Designing a minibinder against restriction endonuclease subunit S

The target is restriction endonuclease subunit S from Enterobacter hormaechei, possibly a single domain of it.

Target sequence: MVPNGWSLVKLGDILTLGSGDTKPDDLQKEYSDDSPYPVYGGNNIMGYSSQKNSSDSVILIGRVGEYCGVTRYIDKACWITDNALYTKKVSSEIDKEYLVSKLKKFDLSRLRNKGGQPLVSQKPIYAVKLPMPPSQNNAKSPKSSPLGIKRLPPPSV

Starting binder: NEEIEMLEKMMDILELAISDFLEKVVNKAAELSGGSSSGSYYDDDGIEFIYRNMEYLTPEEREEGIQMYELKTKIKKRLNELREEARAQ

Co-folded model of the target and the binder:
Amino acid sequence: MVPNGWSLVKLGDILTLGSGDTKPDDLQKEYSDDSPYPVYGGNNIMGYSSQKNSSDSVILIGRVGEYCGVTRYIDKACWITDNALYTKKVSSEIDKEYLVSKLKKFDLSRLRNKGGQPLVSQKPIYAVKLPMPPSQNNAKSPKSSPLGIKRLPPPSV
Amino acid sequence: NEEIEMLEKMMDILELAISDFLEKVVNKAAELSGGSSSGSYYDDDGIEFIYRNMEYLTPEEREEGIQMYELKTKIKKRLNELREEARAQ
Repeated sequence: MVPNGWSLVKLGDILTLGSGDTKPDDLQKEYSDDSPYPVYGGNNIMGYSSQKNSSDSVILIGRVGEYCGVTRYIDKACWITDNALYTKKVSSEIDKEYLVSKLKKFDLSRLRNKGGQPLVSQKPIYAVKLPMPPSQNNAKSPKSSPLGIKRLPPPSV
Repeated sequence: NEEIEMLEKMMDILELAISDFLEKVVNKAAELSGGSSSGSYYDDDGIEFIYRNMEYLTPEEREEGIQMYELKTKIKKRLNELREEARAQ
């Protein structure tokens, strides 16, 4: 049941995904001034590089491996490997941080294949429908508590 | 910008085809290995994923996967070149 004024939104209607690139050849374990850019694999940071292939804010989703489906918001220059999917485009009516909170609550790891190596494919992600509040002609709608604790909107009712 | 838009659309189609192909590979490996395939390697590139599962793929499937990843690389390289040229103008 979707609350009054809310609608079910199909992810394929509000975002486009791509995958990253082969990991850089100068991957280092530790951050340094010469290797400042985090390299994101199928999980969090796997190392640092002097190279970047993303400078925009993106939603990053583990594609292959034990942590496939794990979802993060990345708001800094980085390198995204082929083991991760990322949002190439998100509808301007949707706040990316709010969307990340909804995706974390849904838990995209539920979409992984039913055997063999862990993998989350693009088509099942595009088919996900999330209850979303009404648009206000403004892309930002997250709410936070006065204590700095981010308050998540209710998932679905 | 017309070439950029066309290549971006081609990349979108290719990304879906690669996603479908990887799912097929995983399913075939699981079925043909009786569920004993241990293919979970951190941060493998997609081509490495094909090579680790080669025994479950026909020669045609192996070539299809390799060609898709090679095309992805070519399109990304061309897009980067075009975007740099547009920025310099």

However plausible they seem, all structures and binding effects here are computed, not measured.

1. Q: Binder loop residue S40 only grazes target G65 and E66. Would S40Y alter predicted binding? A: Yes, it weakens it. The tyrosine meets target Q117, but the binder loses contacts with target L119, M46 and N83. The bulky ring may unsettle the loop.

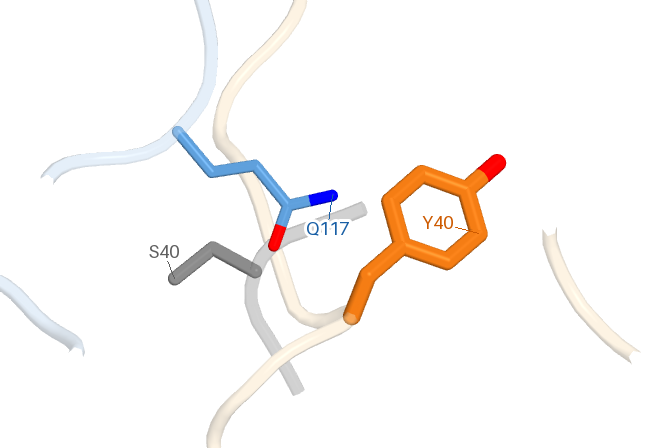
S40Y near target Q117, with the old binder overlaid on the new pose (old side chain gray, new orange, target residues blue). Dashes in these pictures mark polar contacts in a single prediction; some don't hold up in repeat predictions, and the text doesn't count them.

2. Q: Binder E15, in helix 1, rests against target G18 and hydrogen-bonds to target S19, including its backbone. Should E15R be avoided? A: Yes, predicted binding drops sharply, and no reliable pose emerges. A long, positive side chain probably cannot replace the carboxylate's hydrogen bonds.

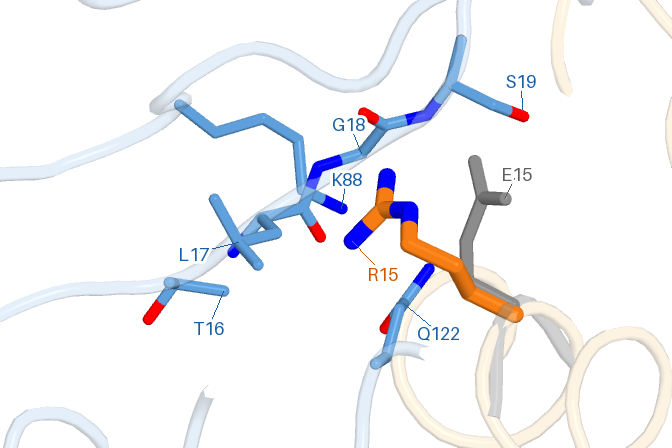
E15R overlaid on the earlier pose, near target G18, S19 and K88.

3. Q: Binder D12, in helix 1, forms a salt bridge with target K88. Would you keep D12N or drop it? A: Either way; predicted binding hardly shifts, and the working design stays. Asparagine hydrogen-bonds to the same lysine, suggesting that the charge is dispensable.

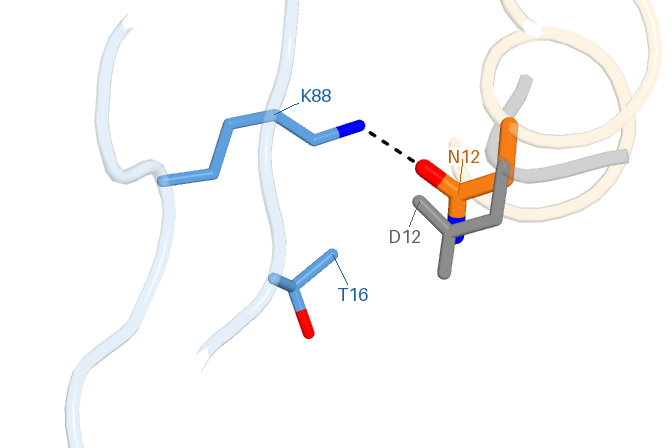
D12N beside target T16 and K88.

4. Q: Binder S19, in helix 1, touches target Q122 and hydrogen-bonds to its backbone. Does S19Q make the binder less effective? A: Yes, in the prediction. Glutamine hydrogen-bonds to target S121 and the V120 backbone, but binder L22 leaves target L119. The longer side chain may crowd this spot despite its new bonds.

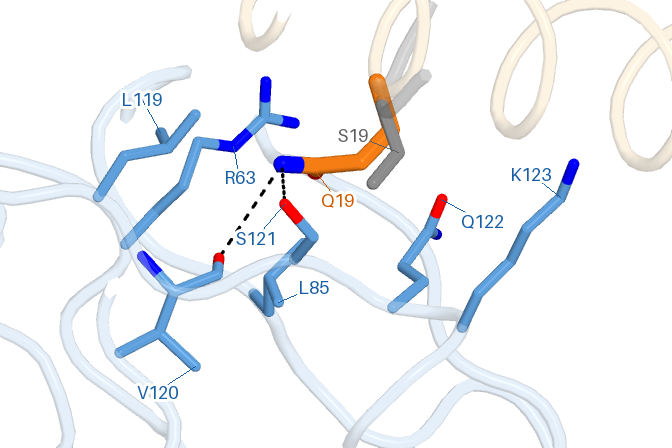
S19Q among target V120, S121 and Q122.

5. Q: Binder E15 contacts target G18 and S19. Would the binder bind any differently with E15H? A: Yes, it is predicted to bind far more weakly, with no dependable pose. Histidine can hydrogen-bond, but presumably lacks the necessary reach or negative charge.

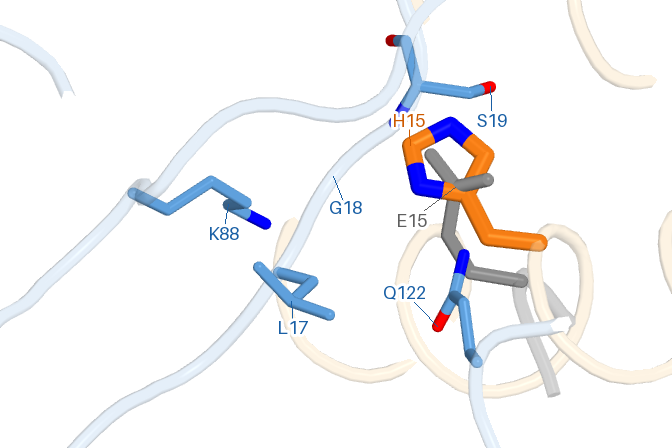
E15H near target G18, S19 and K88.

6. Q: Binder I18, in helix 1, just brushes target R63. Should I18L be avoided? A: Yes, computed binding drops. Leucine touches target R63 just as lightly, while binder V26 loses target L119. The contacts offer no clear explanation.

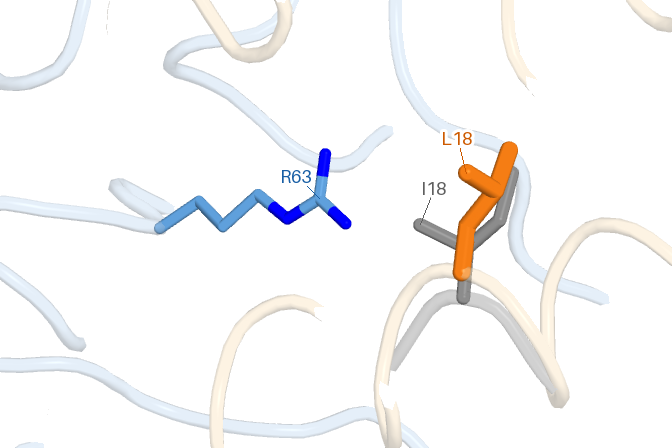
I18L beside target R63.

7. Q: In the binder's loop, Y42 grazes target E66 and N83, and D45 lies against target T22. Would you keep Y42D with D45E, or drop the pair? A: Keep it; predicted binding improves, and this candidate becomes the working design. Neither new residue holds a steady target contact, so the gain is unexplained, and neither change can be credited alone.

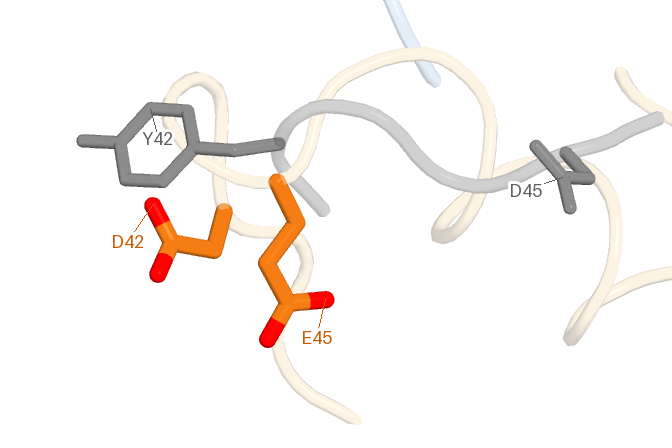
Y42D and D45E, with the old binder overlaid on the new pose and no target residue close enough to draw.

8. Q: Binder E15 still sits against target G18 and hydrogen-bonds to target S19. Does E15I make the binder less effective? A: Yes, far less by prediction, with no trustworthy pose. Isoleucine's side chain cannot hydrogen-bond. Like arginine and histidine, it lacks the carboxylate this site seems to need.

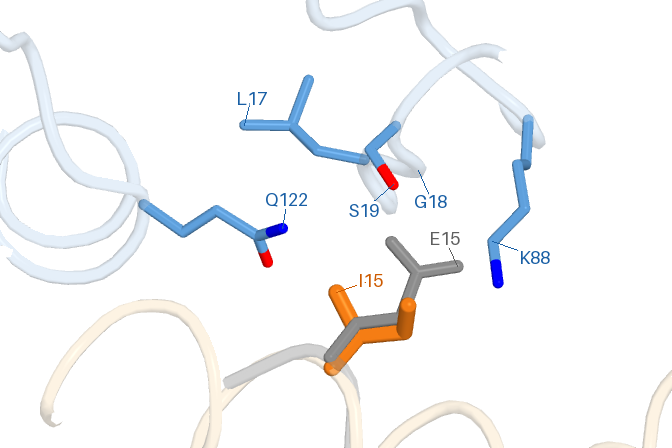
E15I overlaid on the earlier pose, near target G18, S19 and K88.

9. Q: Binder S19 hydrogen-bonds to the backbone of target Q122. Would S19P alter predicted binding? A: No, essentially not, and it is not carried forward. Proline nestles against target S121, while binder E15 picks up hydrogen bonds to target Q122. Given the glutamine result, compactness may matter more here than the hydroxyl.

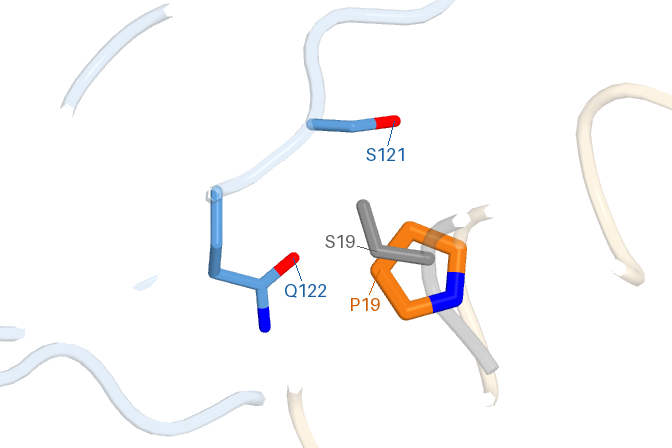
S19P beside target S121 and Q122.

10. Q: Binder I47, in helix 2, leans on target R63 and V64, and its backbone hydrogen-bonds to target N83. Should I47K be avoided? A: Yes, modelled binding falls. Lysine keeps no steady target contact, probably because a positive charge fits poorly beside arginine and valine.

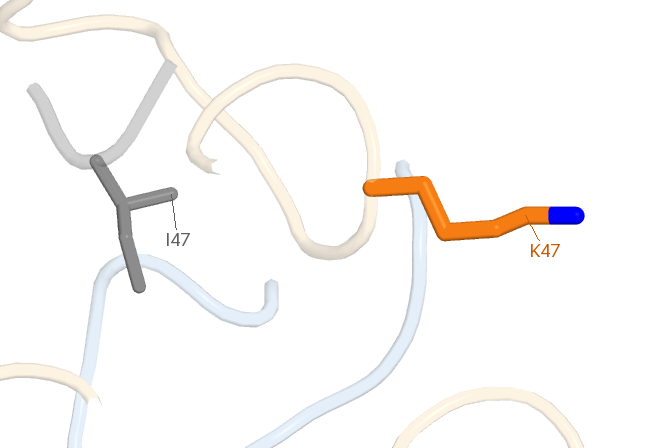
I47K, with the old binder overlaid on the new pose and no target residue close enough to draw.

11. Q: Binder I50, in helix 2, touches target Q117, and binder K76, in helix 3, forms a salt bridge with target D21. Would you keep I50V with K76P? A: Drop the pair; predicted binding suffers. Both positions lose their target contacts. Valine is shorter, and proline removes the charge and may distort the helix, so either could be responsible.

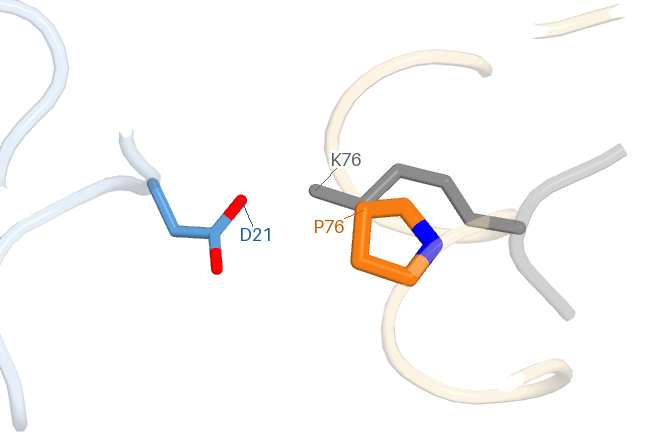
K76P near target D21.

12. Q: In the binder's loop, Y41 lies against target Q117 and P118, while D43 currently has no steady target contact. Does Y41L with D43Q make the binder less effective? A: No, it is predicted to be about as effective, and the working design stays. Leucine retains target Q117 and glutamine finds no lasting partner, so the aromatic ring seems optional.

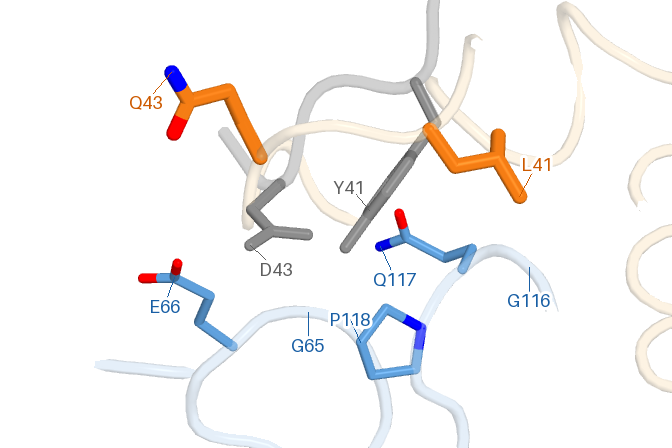
Y41L and D43Q near target G65, Q117 and P118.

13. Q: Starting again from binder Y41, against target Q117 and P118, would Y41W alter binding? A: No, the prediction is essentially the same, and tyrosine stays. Tryptophan keeps target Q117 and trades P118 for G65. This position apparently accepts hydrophobic side chains of various sizes.

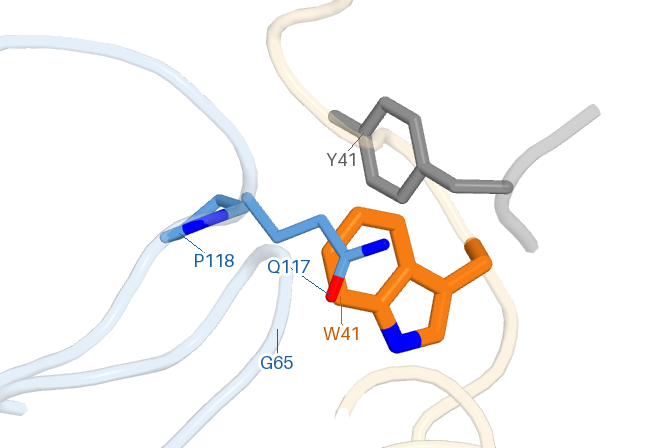
Y41W near target G65, Q117 and P118, with the old binder overlaid on the new pose.

14. Q: Binder D12 still forms its salt bridge with target K88. Should D12N be avoided now that the binder carries Y42D and D45E? A: No, it boosts predicted binding and joins the working design. Asparagine again hydrogen-bonds to target K88, while binder I47 gains contact with target N83 and binder E48 forms a salt bridge with target K23. The same change was neutral earlier, so its benefit may depend on the altered loop.

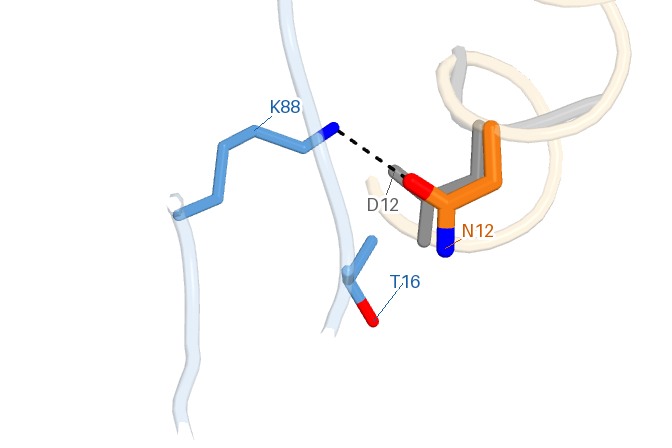
D12N beside target T16 and K88.

15. Q: Binder loop residue S37 makes only glancing contact with target Q117. Would you keep S37M or drop it? A: Drop it; computed binding suffers. Methionine settles against target Q117 and no other contact is lost, leaving the decline unexplained.

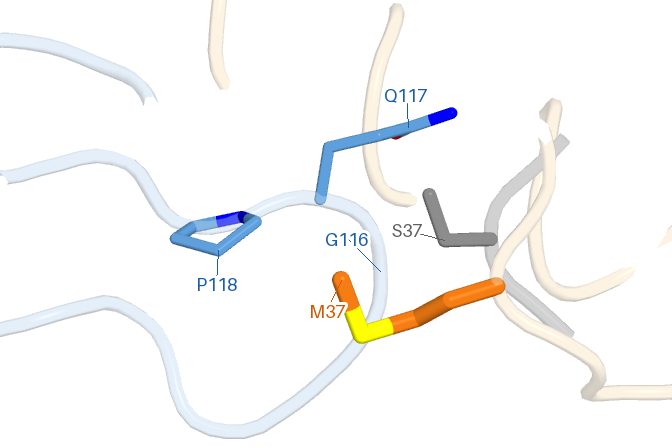
S37M near target G116, Q117 and P118.

16. Q: Binder F49, in helix 2, rests on target Q117. Does F49I make the binder less effective? A: No, it is predicted to be more effective, and the change is kept. The pose shifts, and isoleucine meets target V64. Binder E15 gains a salt bridge with target K88, though hydrogen bonds to target S19 and S121 are lost. The smaller aliphatic side chain may let the binder seat better against the valine.

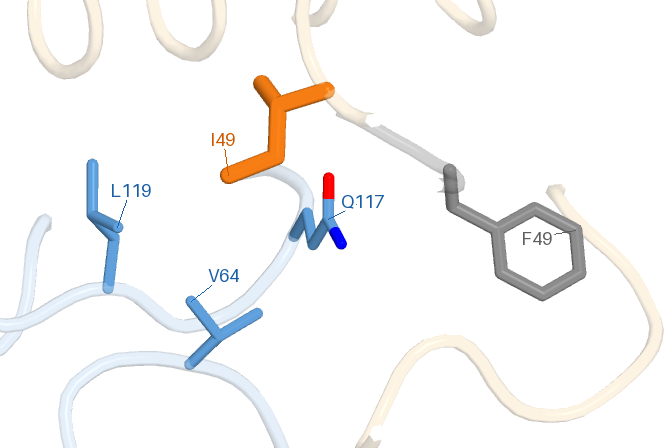
F49I near target V64, Q117 and L119, with the old binder overlaid on the new pose.

The best design overall combines D12N, Y42D, D45E and F49I. Its predicted binding is far better than the starting binder's, and its interface is modelled with confidence.

Final binder: NEEIEMLEKMMNILELAISDFLEKVVNKAAELSGGSSSGSYDDDEGIEIIYRNMEYLTPEEREEGIQMYELKTKIKKRLNELREEARAQ

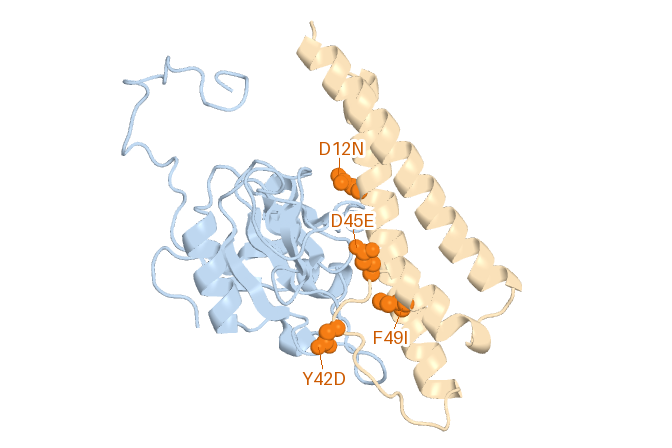
The final complex, with the target pale blue, the binder pale orange and the changed side chains as orange spheres.

What the predictions favor most clearly is glutamate at binder position 15, which ends up against target G18 and paired with target K88. Elsewhere in helix 1, they favor asparagine at 12 for target K88, isoleucine at 18, and a compact residue at 19 beside target Q122. The final model also places binder L16 against target K123 and Y126, with binder D20 forming a salt bridge to target K123.

In the loop, the predictions favor D42 and E45 together. In the final pose, binder D42 contacts target G65, E66 and N83, and binder E45 forms a salt bridge with target K23. Binder position 41 tolerates several hydrophobic side chains beside target Q117. Helix 2 does best with isoleucines at 47 and 49, the latter against target V64. Helix 3 supplies lysines for acidic partners: binder K72 for target D82, and binder K76 for target D21.

The predictions argue against replacing binder E15, putting glutamine at 19 or lysine at 47, enlarging the loop serines at 37 and 40, and combining I50V with K76P. An added contact does not by itself mean better predicted binding.